# Designing a nanobody against a GIY-YIG domain-containing protein

The target, a GIY-YIG domain-containing protein: MQKEYSVYMMTNERNTVIYTGVTNDLERRVYEHKQKITKGFTRRYNICKLIYTEYFSDINEAIAREKQIKAGSRKNKEQLIRDFNPKWKDLSDAL

The starting nanobody: EVQLVESGGGLVQPGGSLTLSCAASGFTYKMIEAAWYRQAPGKKRELVAGILGKDDTNYMDSVKGRFTISRDNAKNSVYLQMNSLRAEDTAVYYCATQRRGGPPGYEGGYDLWGQGTLVTVSS

Modelled complex:
């Protein structure tokens, strides 16, 4: 049985900043991002919604994908999100 | 092995009810996006209901008000409650999810499918 990795995108409330990451524990990582919002820095850092996920069994594939997404344009990220989560809803409640 | 396991199909009279279940097997990541499809013999496979996240649901027009898709995150399972069943609902029902991100396409956003469960509605 292989380990599981996630490449993910998160955004602020107004959908103006997209953060891309990779993790072996998506639920914990999303919780950590959300805690920054409750500590009074919410509007400056403001990353609060999980809007995109991809799963991998191979860490090298996950890292390569994360780098590919980070290197892409905002438009490319928006297309991935629009195809997966067109309403830009916070998906963290499904974790 | 990584798979989806459907259950709950069977023979039911018109107007009856069935609950279909779809359980993740062999993996622990959550099915953030999942859907039920159905296929009658000789017909194209068609989307019945989808769920994204906790409660972002969609339904084909002919099942709205009769079918309800839901999820249980603790069991990593998805359900289709089918009420007021009709003969035209007879089909093999498939559960599907995306294992990798990508366009949830009309024809191919899903890359993990169950083997299907037969629902027969017979007068």
């Amino acid at each position: 049985m292989q380990k599981e990795y996630s490449v993910y995108m998160m955004t602020n409330e107004r959908n103006t900043v997209i953060y891309t990451g990779v993790t072996n524990d998506l639920e914990r990582r999303v919780y950590e991002h959300k805690q920054k919002i409750t500590k009074g820095f919410t509007r400056r850092y403001n990353i609060c919604k999980l809007i995109y996920t991809e799963y991998f069994s191979d860490i090298n594939e996950a890292i390569a994908r994360e780098k590919q997404i980070k290197a892409g344009s905002r438009k490319n990220k928006e297309q991935l999100i629009r195809d997966f989560n067109p309403k830009w809803k916070d998906l963290s409640d499904a974790l | 092995e990584v798979q989806l396991v459907e259950s709950g199909g069977g023979l039911v009279q018109p107007g009856g009810s069935l609950t279909l279940s779809c359980a993740a097997s062999g993996f622990t990541y959550k099915m953030i996006e999942a859907a039920w499809y159905r296929q009658a013999p000789g017909k194209k496979r068609e989307l019945v209901a989808g769920i994204l996240g906790k409660d972002d649901t969609n339904y084909m027009d002919s099942v709205k008000g009769r079918f309800t898709i839901s999820r249980d995150n603790a069991k990593n399972s998805v359900y289709l409650q089918m009420n007021s069943l009709r003969a035209e609902d007879t089909a093999v029902y498939y559960c599907a999810t995306q294992r990798r991100g990508g366009p949830p396409g009309y024809e191919g956003g899903y890359d993990l499918w169950g083997q299907g469960t037969l629902v027969t509605v017979s007068s």

The site spans the target's strand residues Y52 to F56, helical D83 and F84, and nearby residues including E4, K87, K89 and L91. All three binding loops (CDRs) reach it. Numbering is sequential along each chain and follows no antibody scheme; below, residues belong to the binder unless marked as the target's.

All structures and binding changes here are computed, with nothing measured at the bench.

## E33V

Problem: E33 in CDR1 only grazes target F84. What is your call on E33V: keep, cut or indifferent?

Solution: Keep; predicted binding improves greatly, and this candidate becomes the working design. Valine rests against target F84, whose ring probably prefers a small hydrophobic neighbour to a charge.

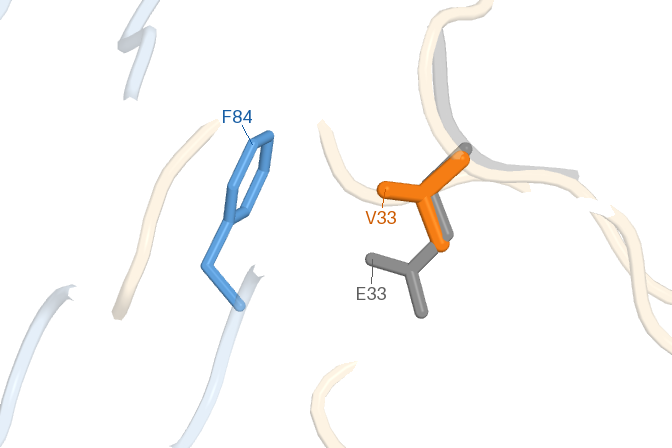
E33V beside target F84, with the old side chain gray, the new one orange and the target blue. Throughout, dashed lines are the polar contacts of just the one model drawn; the text counts only contacts that most of the models share.

## Y106D

Problem: Y106 in CDR3 has no lasting target contact. Is binding lower or higher after Y106D?

Solution: Higher, by prediction, so the substitution stays. Aspartate makes no lasting contact either. D55 regains a salt bridge to target K89 that disappeared with E33V, so the benefit may be indirect.

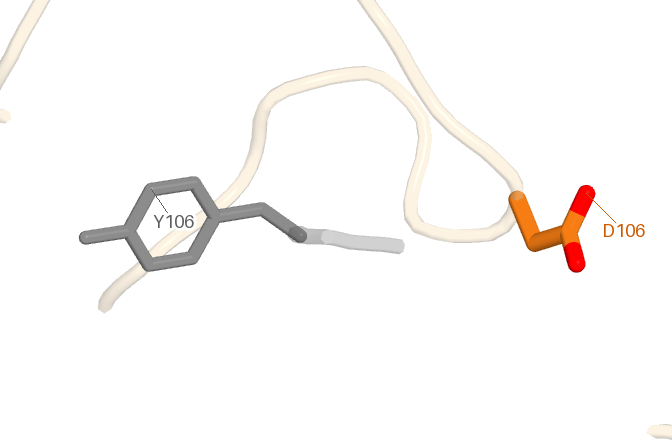
Y106D, with no target residue near enough to draw.

## R99A

Problem: R99 in CDR3 lies against target Y55, and their backbones share a hydrogen bond. Is R99A likely to hurt?

Solution: Yes, predicted binding falls, so R99 stays. The backbone bond survives, but the packing goes, as does R100's hydrogen bond to target Y55. The long side chain may help position the loop.

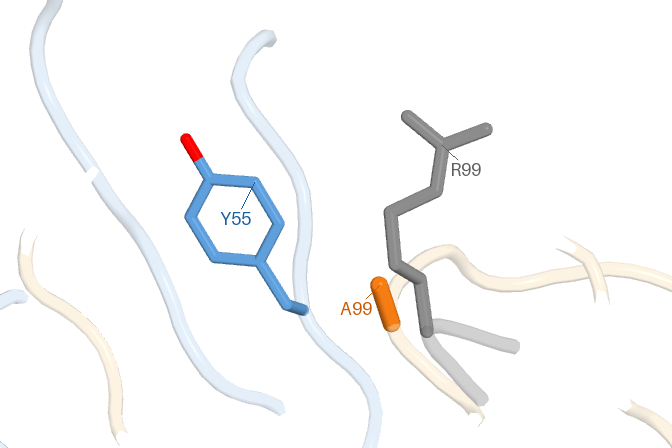
R99A beside target Y55.

## R100F

Problem: R100 in CDR3 bonds to the backbone of target Y55, touches target F56 and forms a salt bridge with target E61. Does R100F weaken or strengthen association?

Solution: It greatly weakens the modelled association and is dropped. Phenylalanine contacts target Y55 and F56, but packing apparently cannot replace arginine's charge and hydrogen bonding.

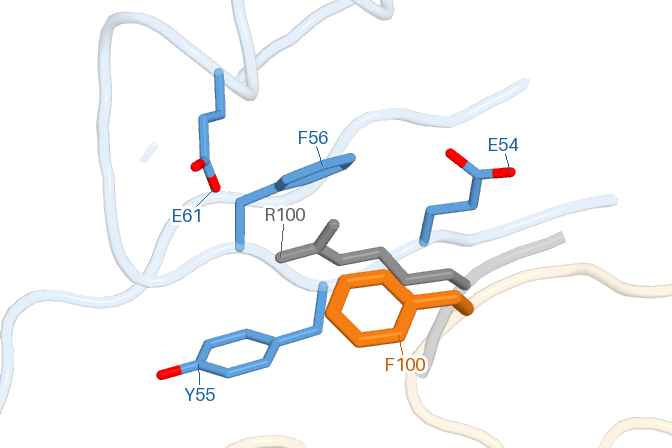
R100F among target E54, Y55, F56 and E61.

## K54S and Q98N

Problem: K54 in CDR2 touches target D93, and Q98 in CDR3 touches target F84. Should we worry about K54S with Q98N?

Solution: Yes, binding is predicted to worsen sharply, and neither is kept. S54 meets target N85 and bonds backbone to backbone with target F84, while N98 loses contact. The binder shifts, giving up its hydrogen bonds to target E4. That may explain the loss, though neither substitution can be blamed alone.

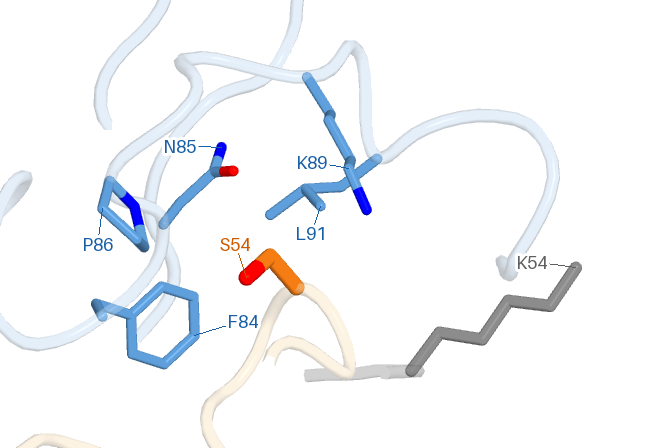
K54S near target F84, N85, P86, K89 and L91.

## T28Y and I32Q

Problem: In CDR1, T28 hydrogen-bonds to target E4, and I32 nestles against target F84, L91 and A94. Do we keep T28Y with I32Q, cut them or shrug?

Solution: Cut; predicted binding is far worse. This candidate cannot be placed reliably, so its contacts are unknown. Losing threonine's bond or burying a polar amide could each be responsible.

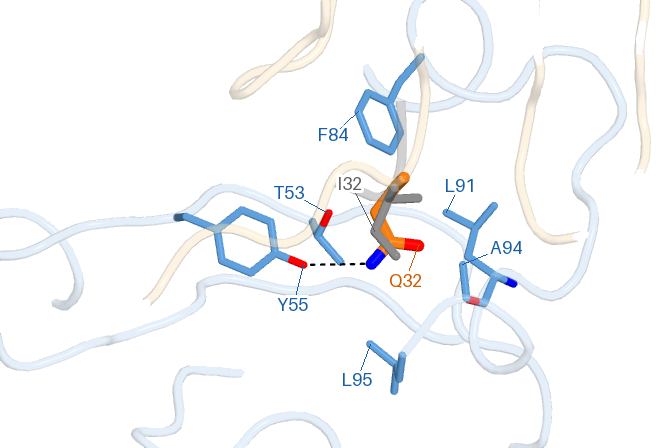
I32Q with target T53, Y55, F84, L91, A94 and L95.

## V33Y and G109T

Problem: V33 rests on target F84, while G109 in CDR3 has no stable contact. Is binding lower or higher after V33Y with G109T?

Solution: Lower in the prediction, so both are discarded. Y33 only brushes target F84, and T109 finds no partner. Tyrosine may be too bulky, but its effect is not isolated.

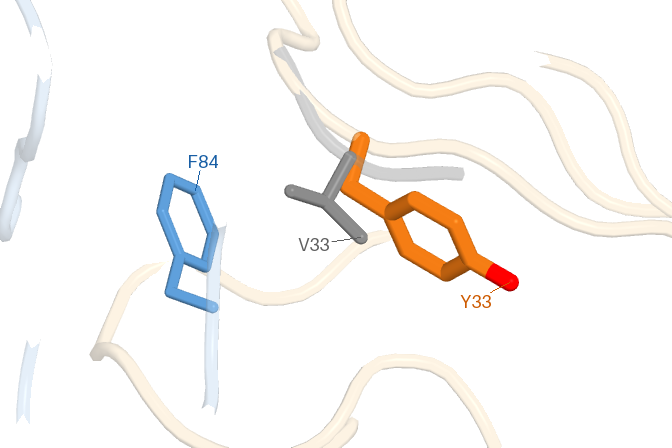
V33Y beside target F84.

## I32V

Problem: I32 contacts target F84, L91 and A94. Is the shorter side chain of I32V likely to hurt?

Solution: No, the predicted interaction stays about the same, and the working design retains I32. Valine loses target L91 but holds the other two, apparently enough hydrophobic contact.

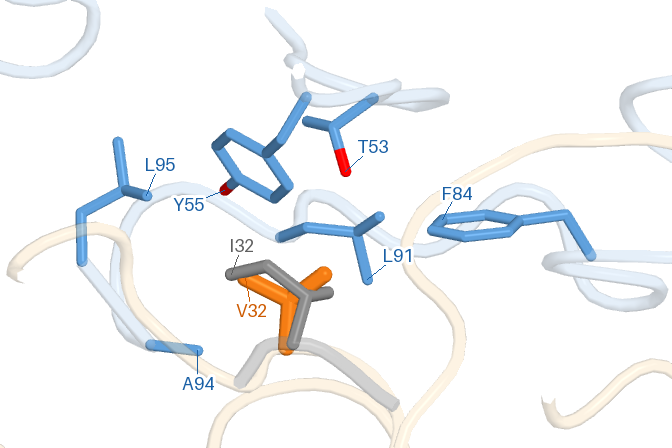
I32V with target F84, L91, A94 and their neighbours.

## I32M

Problem: I32 still occupies that hydrophobic patch. Does I32M weaken or strengthen association?

Solution: Neither, as modelled, so I32 remains. Methionine touches target T53, L91, A94 and L95 but leaves target F84. The patch seems to accept several nonpolar shapes.

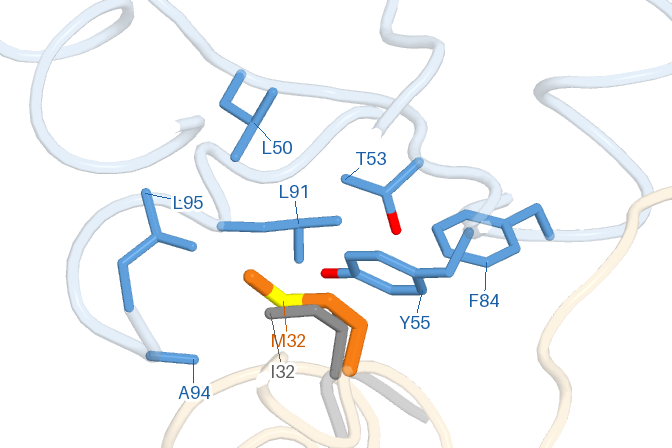
I32M with target T53, F84, L91, A94, L95 and their neighbours.

## P103S and G109S

Problem: In CDR3, P103 skims target D83, and G109 has no regular partner. Should we fear that P103S with G109S spoils binding?

Solution: No, predicted binding improves, and both join the working design. S103 sits against target D83 and hydrogen-bonds to its backbone, while S109 stays unengaged. G102 gains a backbone bond to target F84, and P104 moves onto that residue. Replacing proline may let the loop settle, though the credit belongs to the pair.

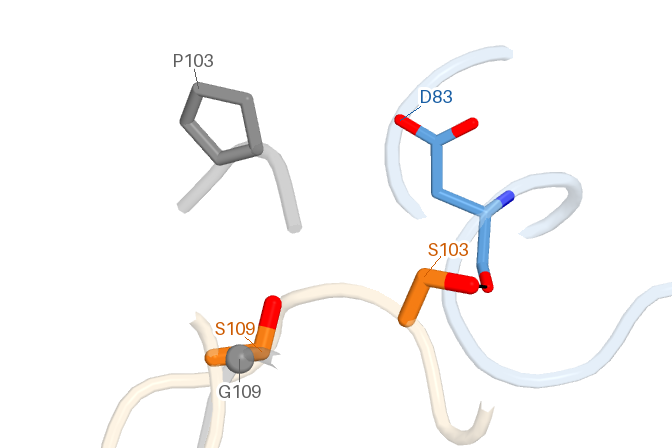
P103S and G109S, with target D83.

## G101D

Problem: G101 in CDR3 lightly touches target Y52, T53, E54 and F84. What is your verdict on G101D?

Solution: Cut; computed binding worsens greatly. Aspartate establishes no contact, and the hydrogen bonds from G102 and S103 vanish. There is probably little room for a side chain, especially an acidic one near target E54.

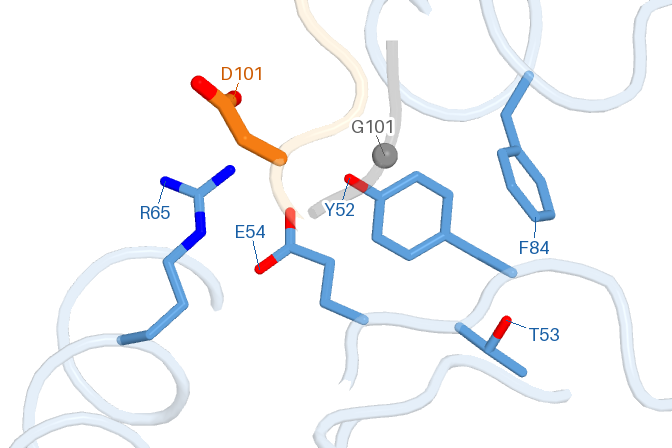
G101D near target Y52, T53, E54, R65 and F84.

## R100E

Problem: R100 engages target Y55, F56 and E61. Is binding lower or higher after the charge reversal R100E?

Solution: Far lower, by prediction, so arginine stays. No reliable bound arrangement emerges. Repulsion from target E61 is plausible, and together with R100F this suggests that positive charge matters here.

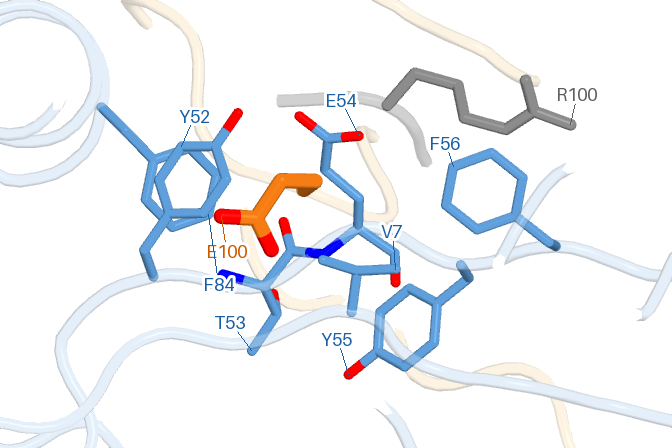
R100E with target Y52 to F56 and F84.

## G102A

Problem: G102 in CDR3 bonds backbone to backbone with target F84. Is G102A likely to harm the interaction?

Solution: Yes, expected binding declines, and glycine is retained. Alanine merely grazes target D83 and F84, S103 loses its hydrogen bond, and R100 loses both polar contacts. The added methyl group may distort the loop.

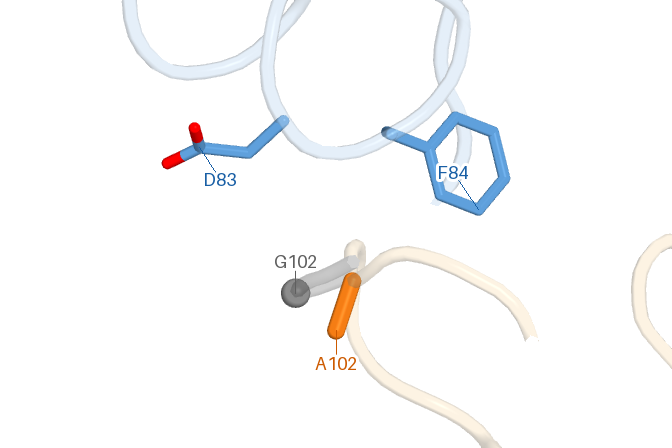
G102A beside target D83 and F84.

## Y29F

Problem: Y29 in CDR1 leans on target E4 and Y55, with a backbone hydrogen bond to the former. Does Y29F weaken or strengthen association?

Solution: It is predicted to do neither, so Y29 stays. Phenylalanine preserves the backbone bond and the contact with target Y55, suggesting that the hydroxyl is dispensable. The G102 and S103 hydrogen bonds also disappear, so those bonds alone are unlikely to explain earlier outcomes.

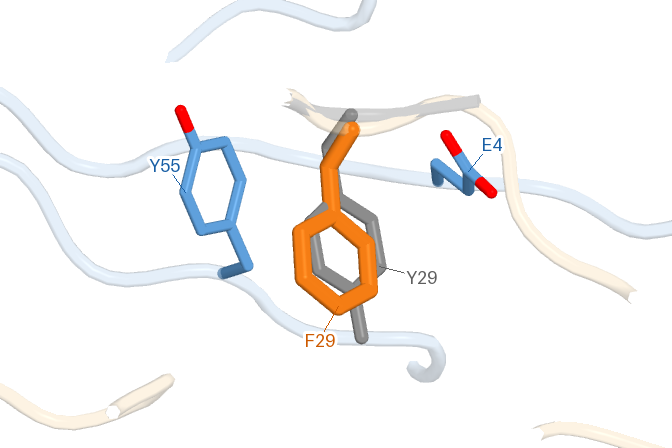
Y29F beside target E4 and Y55.

## K30S

Problem: K30 in CDR1 touches target A94 and L95, and its backbone bonds to target Y55. Should K30S worry us?

Solution: No, modelled binding is essentially unchanged, and K30 remains. Serine keeps contact with target L95 and bonds to the backbone of target A94, perhaps offsetting what is lost.

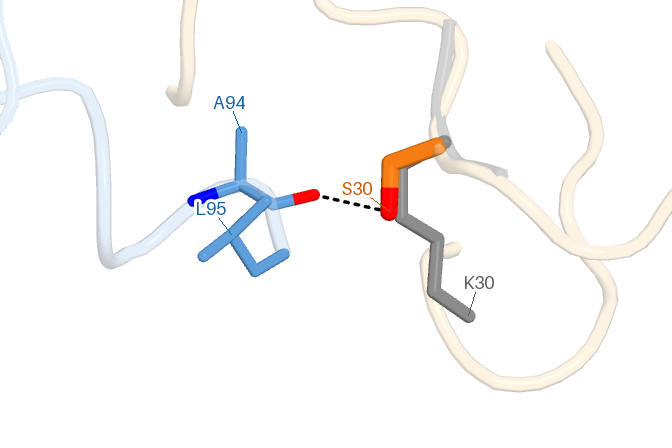
K30S beside target A94 and L95.

## G53R

Problem: G53 in CDR2 just brushes target L91 and A94. Your call on G53R: keep, cut or indifferent?

Solution: Cut; predicted binding drops steeply. The candidate has no dependable placement, so contacts cannot explain the result, but arginine probably does not fit.

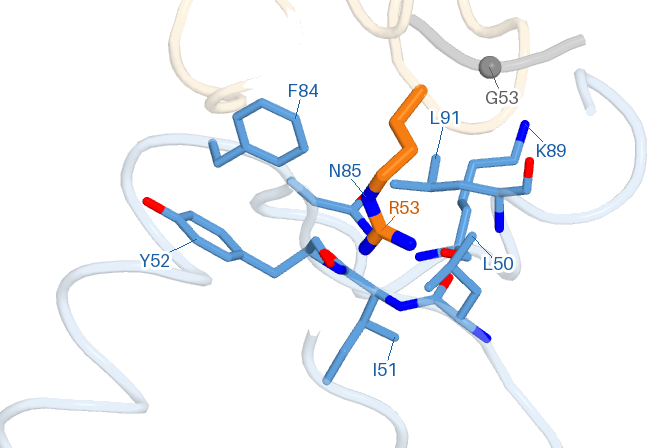
G53R with target F84, N85, K89, L91 and their neighbours.

## What this target wants

The best design carries E33V, P103S, Y106D and G109S, and is predicted to bind far better than the start, with a confidently modelled interface.

Its sequence: EVQLVESGGGLVQPGGSLTLSCAASGFTYKMIVAAWYRQAPGKKRELVAGILGKDDTNYMDSVKGRFTISRDNAKNSVYLQMNSLRAEDTAVYYCATQRRGGSPGDEGSYDLWGQGTLVTVSS

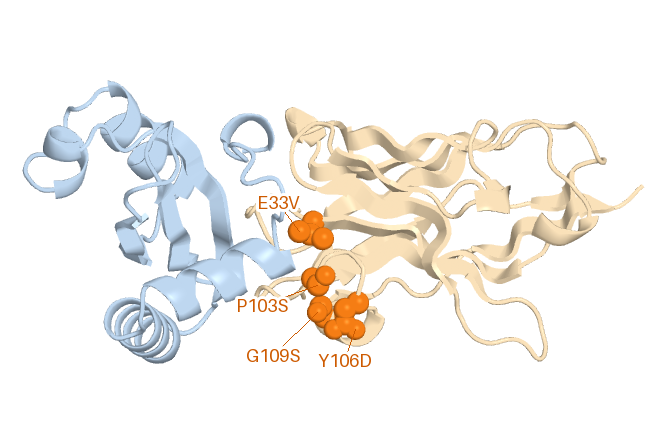
The final complex, with the target pale blue, the binder pale orange and the substituted side chains as orange spheres.

The predictions favor hydrophobic CDR1 side chains around target F84: compact valine at 33, and isoleucine, valine or methionine at 32. Position 29 accepts tyrosine or phenylalanine, and 30 accepts lysine or serine. The best design also keeps T28's bonds to target E4, and acidic D55 and D56 opposite target K89 and K87.

In CDR3, they favor arginine at 99 and 100 along the target strand, with R100 reaching target E61, followed by glycines at 101 and 102. Serines at 103 and 109 are favored as a pair, and aspartate at 106 despite its lack of direct contact. They disfavor removing or reversing the charge at 100, and adding the side chains tried at 53, 101 and 102, where space or backbone freedom appears to matter.